Client: My target is ribosome-binding factor A from Betaproteobacteria: MANFPRSRRIADQIQRDLSDILRRDFRDPRLGMVTITDVDVSRDFSHATIYISSLQGNEVLAASVTALSEGAGYLRSLLGKRLSLRVLPQLHFVADTTLDRAISLSSLIDQAIADDSKHPKD

My starting minibinder is: SRKEMKKYLERAYELAEELLERVKDEIIKEALRVLMRLFRMFFGGKGVTFEELKFFHDKFKEGLLKMGEEKELLEKFFNELSKFLKEAQ

Predicted complex (target, then binder):
């Protein structure tokens, strides 16, 4: 069995536990219906970026990210109670715009290639 | 199998981290980050379809390899992602 890096294992655990916390224990009227789509934990385990989406649209998503960001310290403490981690990462909540970024990057890649083709190499 | 998919994803992640340390072009860096996010979202069942994943994989592979930076390492990276896609099909 191939081993994931330790940061990947912790990221998966954080995603699972934080999803439960947001569903059951976090009460903020600004928080809409959100999904954690991914968690990235830095290699030194000091930071975790939490990617958030919402089916209720961009206004709800932005308000939800604001609420989660303001509650990040509290959410970190709740996460610590669930996880037997020796080091707890700081939580950074961001809106997941991954598909929109993928579309934009497709255009940027096309432009970069088109610019290079105007200067063919020998 | 899901075990094989996880293996290929882990290998791709390690190659992506090495690429992010070596590549200087910011478009390539962001493309690697976004692509890895898409694969993880698909693997976790988080709203990315196989068609979307394959489309961006193929588009980014063709484009990034043409841009020429770290081509050998990029080929290894995309080979692992191609194996993931084959298992997922």
């Amino acid at each position: 069995m191939a081993n994931f890096p330790r940061s990947r294992r912790i990221a998966d655990q954080i995603q699972r536990d934080l999803s439960d916390i947001l569903r059951r224990d976090f009460r903020d009227p600004r928080l809409g219906m959100v999904t954690i789509t991914d968690v990235d934990v830095s290699r030194d385990f000091s930071h975790a970026t939490i990617y958030i989406s919402s089916l209720q649209g961009n206004e709800v998503l932005a308000a939800s990210v604001t609420a989660l960001s303001e509650g990040a310290g509290y959410l970190r403490s709740l996460l610590g109670k669930r996880l037997s981690l020796r080091v707890l990462p700081q939580l950074h909540f961001v809106a997941d715009t991954t598909l929109d970024r993928a579309i934009s990057l497709s255009s940027l890649i096309d432009q970069a290639i088109a610019d290079d083709s105007k200067h063919p190499k020998d | 199998s899901r075990k094989e998919m996880k293996k290929y994803l882990e290998r791709a992640y390690e190659l992506a981290e090495e690429l992010l340390e070596r590549v200087k072009d910011e478009i390539i860096k962001e493309a690697l980050r976004v692509l890895m996010r898409l694969f993880r979202m698909f693997f976790g069942g988080k709203g990315v379809t196989f068609e979307e994943l394959k489309f961006f994989h193929d588009k980014f592979k063709e484009g990034l390899l043409k841009m020429g930076e770290e081509k050998e390492l990029l080929e290894k990276f995309f080979n692992e992602l191609s194996k993931f896609l084959k298992e997922a099909q």

How does it sit?

Consultant: Every structure and binding outcome here comes from computational prediction, not measurement. On the binder's second helix, Arg37 and Arg40 pair with an acidic target strand carrying Asp38 and Asp40. Binder Val34 and Leu38, with Phe56, Phe60 and Leu64 from the third helix, lie along the target helix spanning Thr98 to Ile113. Each mutant is built on, and compared with, the best design so far, called the template.

Client: Binder Gly63, in the third helix, grazes target Ile109 and Ile113. How does valine in its place alter recognition?

Consultant: Predicted recognition worsens greatly, so the glycine stays. No reliable bound arrangement emerges. Possibly a branched side chain cannot fit where the helices approach so closely.

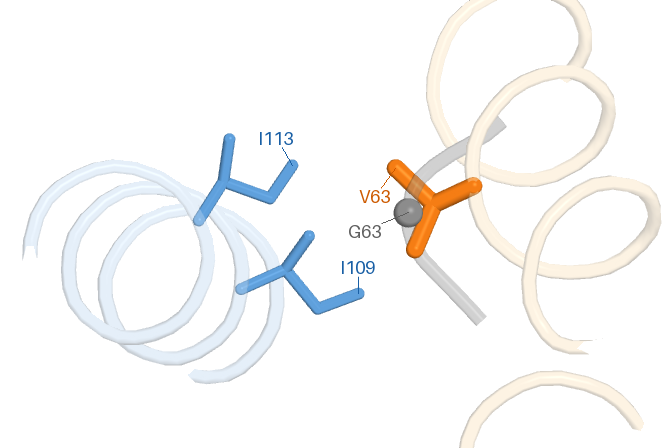
Valine in place of binder Gly63 near target Ile109 and Ile113, with the old residue gray, the new orange and the target's blue. Each close-up shows one of several predicted models, with close polar atoms joined by dashes; the text counts only contacts that most of the models share.

Client: Binder Met41, in the second helix, rests against target Thr37 and Thr98. Does lysine in its place weaken binding?

Consultant: No, it strengthens predicted binding, and this becomes the template. Lysine still touches target Thr37 and forms a salt bridge to Asp96, a charge pairing unavailable to methionine that probably explains the gain.

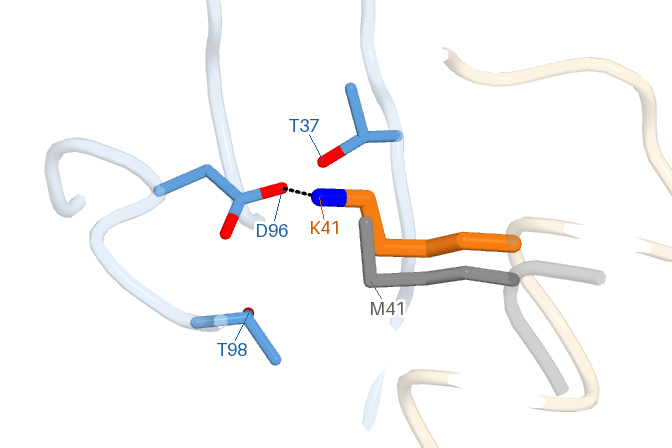
Lysine in place of binder Met41, with target Thr37, Asp96 and Thr98.

Client: Binder Arg37 contacts target Asp38, Asp40, Tyr51 and Thr98, while binder Lys59 meets target Ser106 and Asp110. Is a mutant with serine in place of Arg37 and histidine in place of Lys59 worth synthesizing for tighter binding?

Consultant: No, it is predicted to bind worse. Salt bridges give way to hydrogen bonds, from serine to target Asp38 and histidine to target Asp110. Lost charge pairing is a likely cause, though the substitutions' effects are not separated.

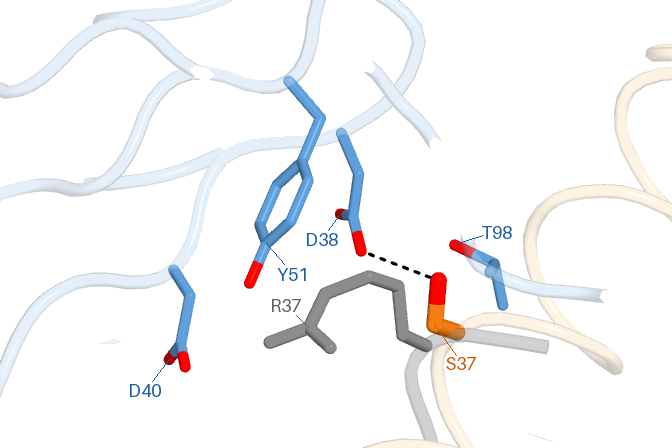
Serine in place of binder Arg37, with target Asp38, Asp40, Tyr51 and Thr98.

Client: Lys46, in a binder loop, lies against target Thr35 and Thr37. Is glutamate in its place tolerated without loss of affinity?

Consultant: No, predicted affinity falls. Glutamate keeps only target Thr37, and its negative charge may be unwelcome near that strand's aspartates.

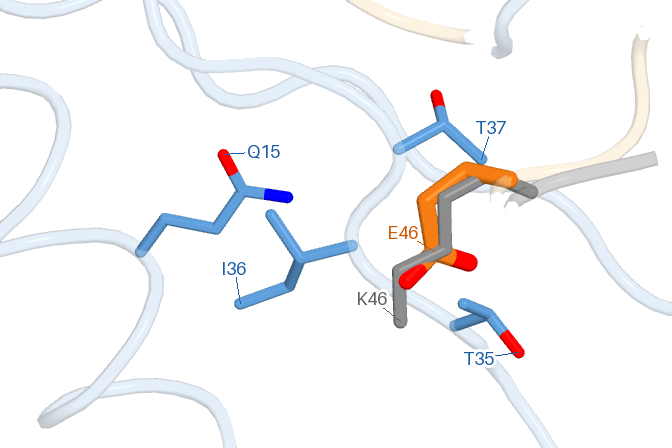
Glutamate in place of binder Lys46, with target Thr35 and Thr37.

Client: Binder Tyr13, in the first helix, touches target Phe4, Pro5 and Arg8, and binder Phe56 touches target Ala102 and Ile103. Are lysine in place of Tyr13 and glutamine in place of Phe56 harmful or helpful together?

Consultant: Harmful, the predictions say. Lysine finds no lasting partner, while glutamine meets target Leu99 and Ala102. Losing either aromatic ring's packing could be responsible.

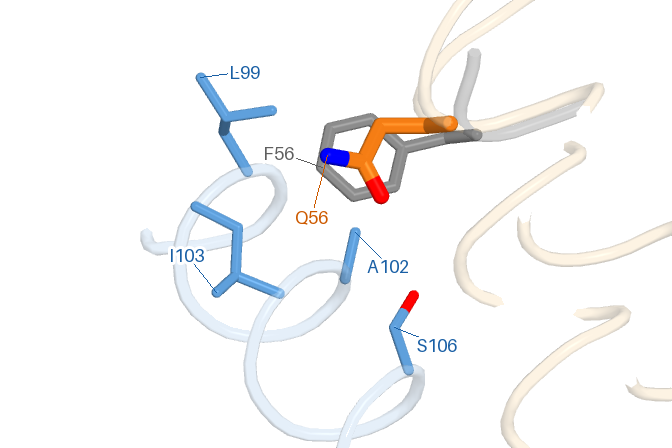
Glutamine in place of binder Phe56, with target Leu99, Ala102 and Ile103.

Client: Binder Lys59, in the third helix, touches target Ser106 and pairs with Asp110. Would threonine in its place strengthen the grip?

Consultant: No, predicted binding stays roughly where it was, and the template keeps lysine. Threonine only brushes target Ser106, suggesting that this salt bridge is dispensable.

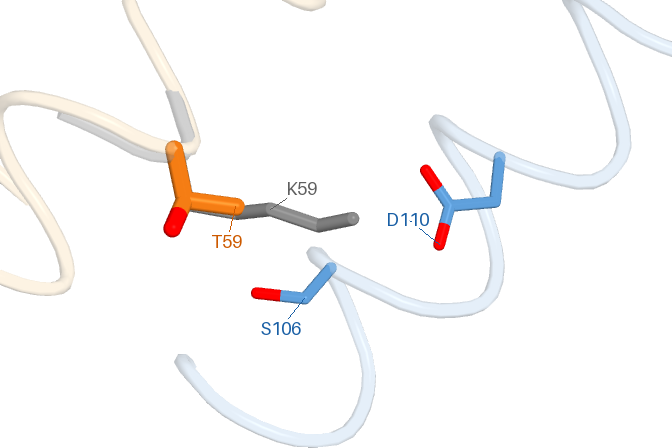
Threonine in place of binder Lys59, with target Ser106 and Asp110.

Client: Binder Gly44, late in the second helix, has no consistent target contact. How does lysine in its place alter recognition?

Consultant: Modelled recognition improves, and Lys44 joins the template. It forms salt bridges to target Asp12 and Asp38 and a hydrogen bond to Gln15, which apparently outweigh the nearby positive charge of target Arg8.

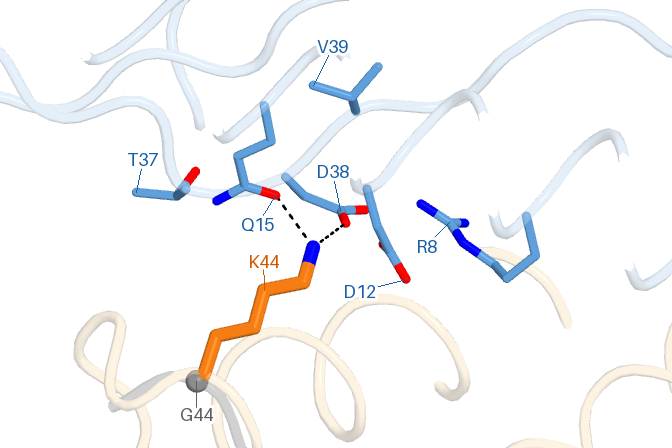
Lysine in place of binder Gly44, with target Arg8, Asp12, Gln15 and Asp38.

Client: Binder Phe60 nestles among target Ala102, Leu105, Ser106 and Ile109. Does tyrosine in its place weaken binding?

Consultant: No, computed binding looks unaffected, and phenylalanine stays. Tyrosine hydrogen-bonds to the backbone of target Ala102 but loses Leu105, perhaps an even trade.

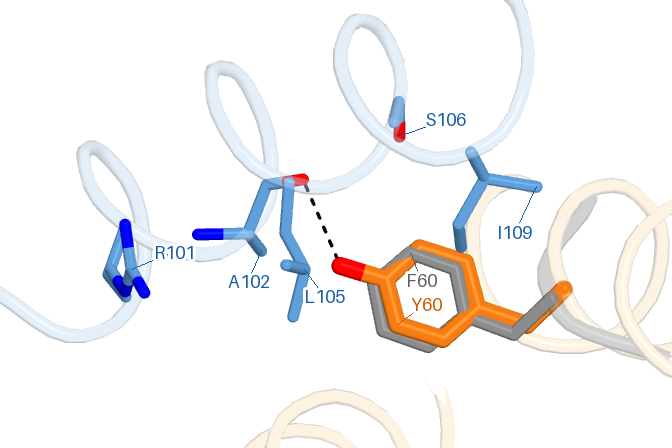
Tyrosine in place of binder Phe60, with target Ala102, Leu105, Ser106 and Ile109.

Client: Binder Glu14, in the first helix, touches target Phe4. Is a mutant with glutamine in its place worth making for tighter binding?

Consultant: Probably not, as predicted binding is unchanged. Glutamine hydrogen-bonds to the backbone of target Asn3, but a bond to a terminal loop may be worth little.

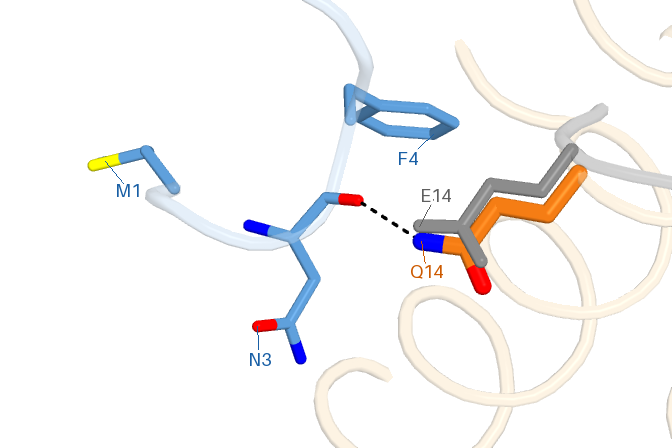
Glutamine in place of binder Glu14, with target Asn3 and Phe4.

Client: Binder Lys44 engages target Asp12, Asp38 and Gln15. Is arginine in its place tolerated without loss of affinity?

Consultant: No, predicted affinity drops sharply. Arginine keeps both salt bridges and remains near target Arg8, but loses target Gln15. Its broad, flat tip may fit less well than lysine's compact one, though the contacts hardly explain so large a fall.

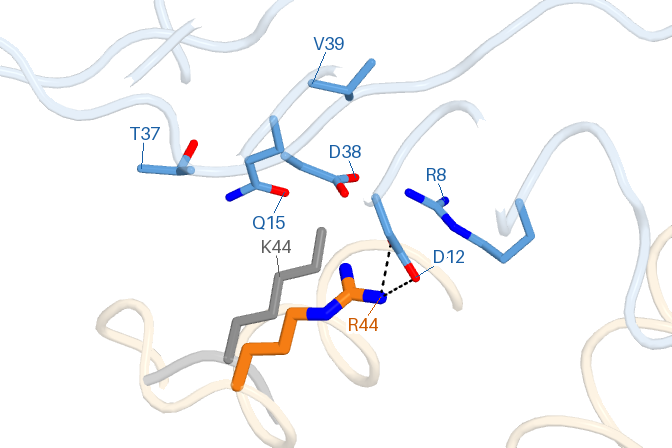
Arginine in place of binder Lys44, with target Arg8, Asp12, Gln15 and Asp38.

Client: Binder Glu17 pairs with target Arg43, and binder Lys41 with target Asp96. Are lysine in place of Glu17 and leucine in place of Lys41 harmful or helpful?

Consultant: Very harmful to the modelled complex. The new lysine scarcely reaches target Arg43, and leucine rests on target Thr37 and Thr98. Both salt bridges vanish, and either loss could matter.

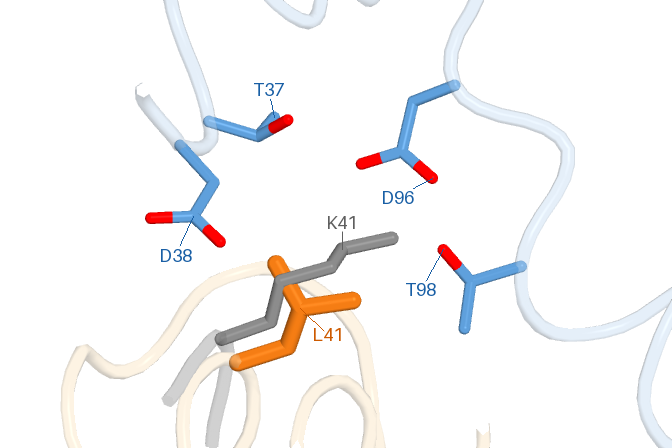
Leucine in place of binder Lys41, with target Thr37, Asp96 and Thr98.

Client: Binder Leu35 and Phe55, in the second and third helices, lack regular target contacts. Would isoleucine in place of Leu35 and lysine in place of Phe55 strengthen the grip?

Consultant: Yes, predicted binding strengthens, and both enter the template. Neither new residue settles against the target, so the contacts leave the gain unexplained, and neither can be credited alone.

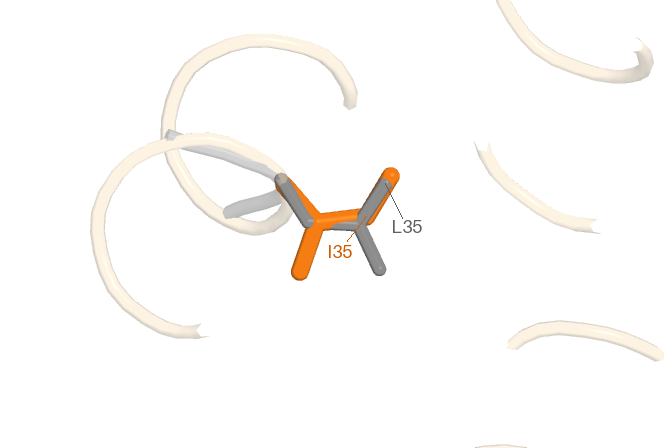
Isoleucine in place of binder Leu35, with no target residue near enough to show.

Client: Binder Phe56 leans on target Ala102 and Ile103. How does methionine in its place alter recognition?

Consultant: Predicted recognition is unchanged, so phenylalanine stays. Methionine covers the same two residues, suggesting that another large hydrophobic side chain can serve, even though binder Lys59 loses its contacts.

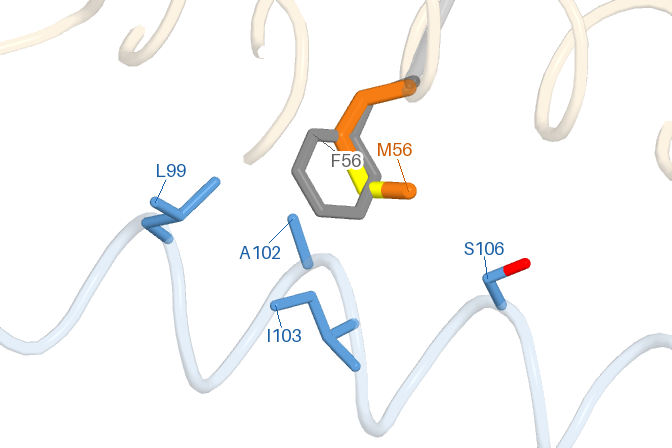
Methionine in place of binder Phe56, with target Ala102 and Ile103.

Client: In this template, binder Phe60 touches target Ala102, Leu105 and Ile109. Does tyrosine in its place weaken binding now?

Consultant: No, modelled binding again looks unaffected. Tyrosine bonds to the backbone of target Ala102 and touches Ser106 and Ile109, seemingly offsetting the loss of Leu105. The template stands.

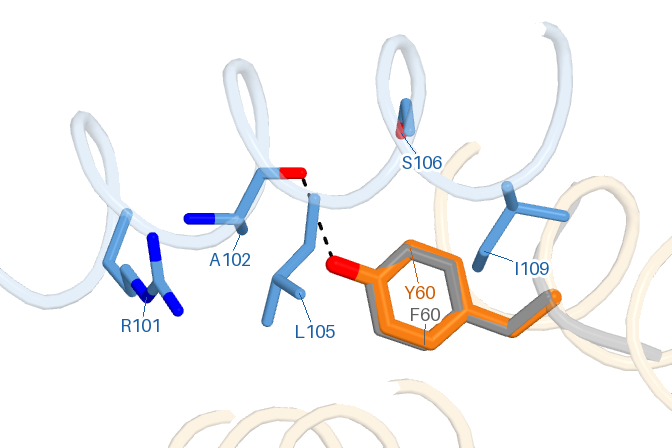
Tyrosine in place of binder Phe60, beside target Ala102, Leu105, Ser106 and Ile109.

Client: Binder Val34 sits against target Arg101, Ala102 and Leu105. Is a mutant with isoleucine in its place worth synthesizing for tighter binding?

Consultant: Probably not, since expected binding is about the same. Isoleucine adds target Thr98, but valine may already fill the space adequately.

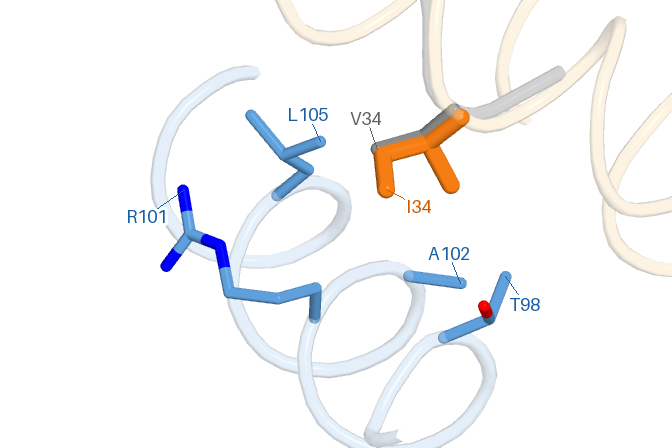
Isoleucine in place of binder Val34, with target Thr98, Arg101, Ala102 and Leu105.

Client: Binder Arg40 lies against target Arg8 and bridges to Asp38 and Asp40. Is glutamate in its place tolerated without loss of affinity?

Consultant: No, the predicted loss is large. Glutamate holds no stable contact, and binder Arg37 also loses its bridge to target Asp40. The aspartates probably repel the reversed charge.

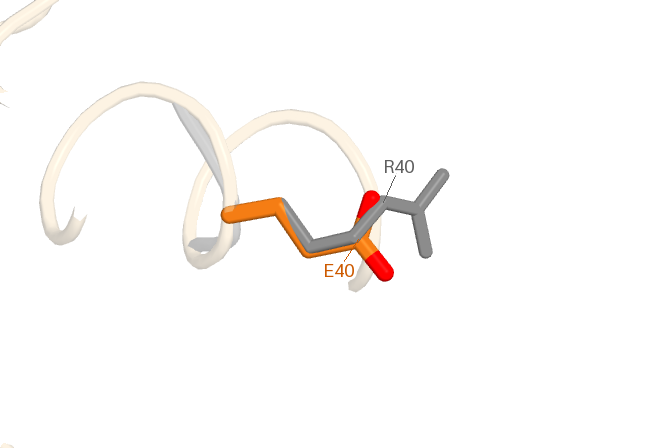
Glutamate in place of binder Arg40, with the old binder overlaid on the new pose and no target residue near enough to show.

Client: Binder Val34 still meets target Arg101, Ala102 and Leu105. Is glycine in its place harmful or helpful?

Consultant: Harmful, by prediction. All three contacts disappear. Since isoleucine is tolerated, the position seems to need hydrophobic bulk, and glycine may also loosen the helix.

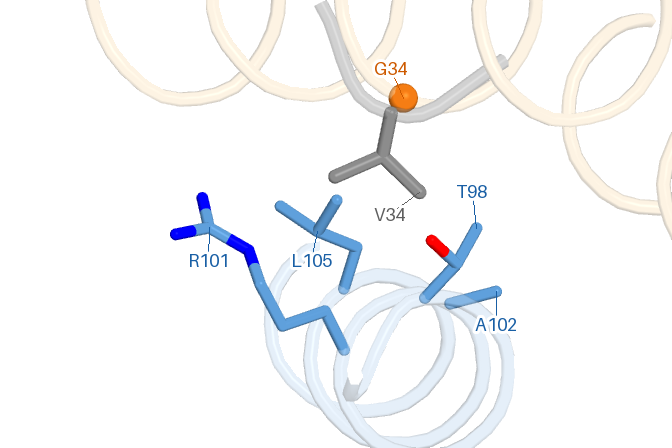
Glycine in place of binder Val34, with target Arg101, Ala102 and Leu105.

Client: In the second helix, binder Glu30 pairs with target Arg101 and touches Leu105, while binder Ala31 skims target Leu105 and Ile109. Would glutamine in place of Glu30 and valine in place of Ala31 strengthen the grip?

Consultant: No, computed binding holds roughly level, and neither is kept. Glutamine retains target Leu105 without the salt bridge, while valine presses on target Leu105 and Ile109. The effects may cancel, or both may be small.

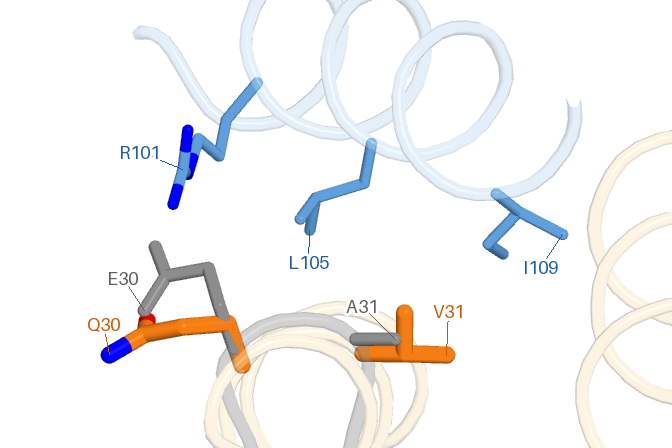
Glutamine and valine in place of binder Glu30 and Ala31, with target Arg101, Leu105 and Ile109.

Client: Binder Glu10, in the first helix, touches target Phe4. How does arginine in its place alter recognition?

Consultant: Predicted recognition is much the same, so glutamate stays. Arginine touches target Ala2, Asn3 and Phe4 and hydrogen-bonds to the Ala2 backbone, but this end of the target may be too mobile to reward extra contacts.

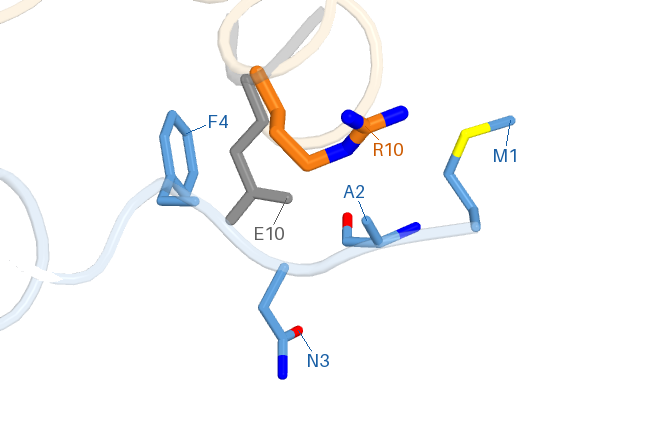
Arginine in place of binder Glu10, with target Ala2, Asn3 and Phe4.

Client: Which design comes out best overall?

Consultant: The one with lysine in place of Met41, Gly44 and Phe55, and isoleucine in place of Leu35. It is predicted to bind far better than the start, with a confidently modelled interface. Its sequence is: SRKEMKKYLERAYELAEELLERVKDEIIKEALRVIMRLFRKFFKGKGVTFEELKKFHDKFKEGLLKMGEEKELLEKFFNELSKFLKEAQ

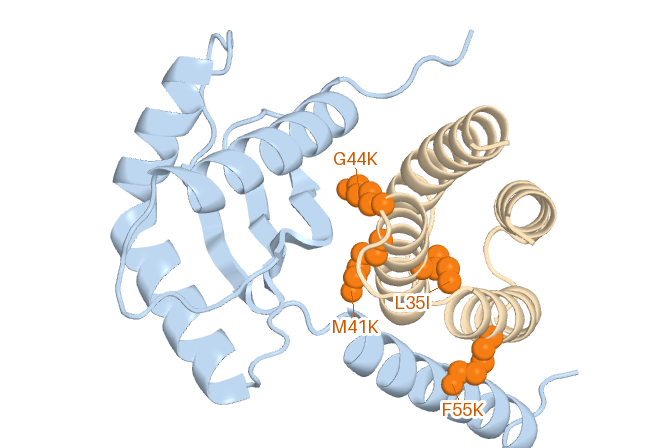
The final complex, with the target pale blue, the binder pale orange and the side chains that differ from the start as orange spheres.

Client: What does this target want from a binder?

Consultant: The predictions favor positive side chains on the second helix facing the target's aspartates. Binder Arg37 and Arg40 meet target Asp38 and Asp40, binder Lys41 meets target Asp96, and binder Lys44 reaches target Asp12, Asp38 and Gln15.

They also favor hydrophobic cover for the target helix: valine or isoleucine at binder position 34, phenylalanine or methionine at 56, and an aromatic ring at 60, with glycine kept at 63. Binder Ile35 and Lys55 are favored as a pair, for reasons that remain unclear.

Extra contacts with the target's N-terminal loop bring no clear predicted gain. On the binder, the predictions argue against glutamate at 40 or 46, glycine at 34, valine at 63 and even the seemingly conservative arginine at 44.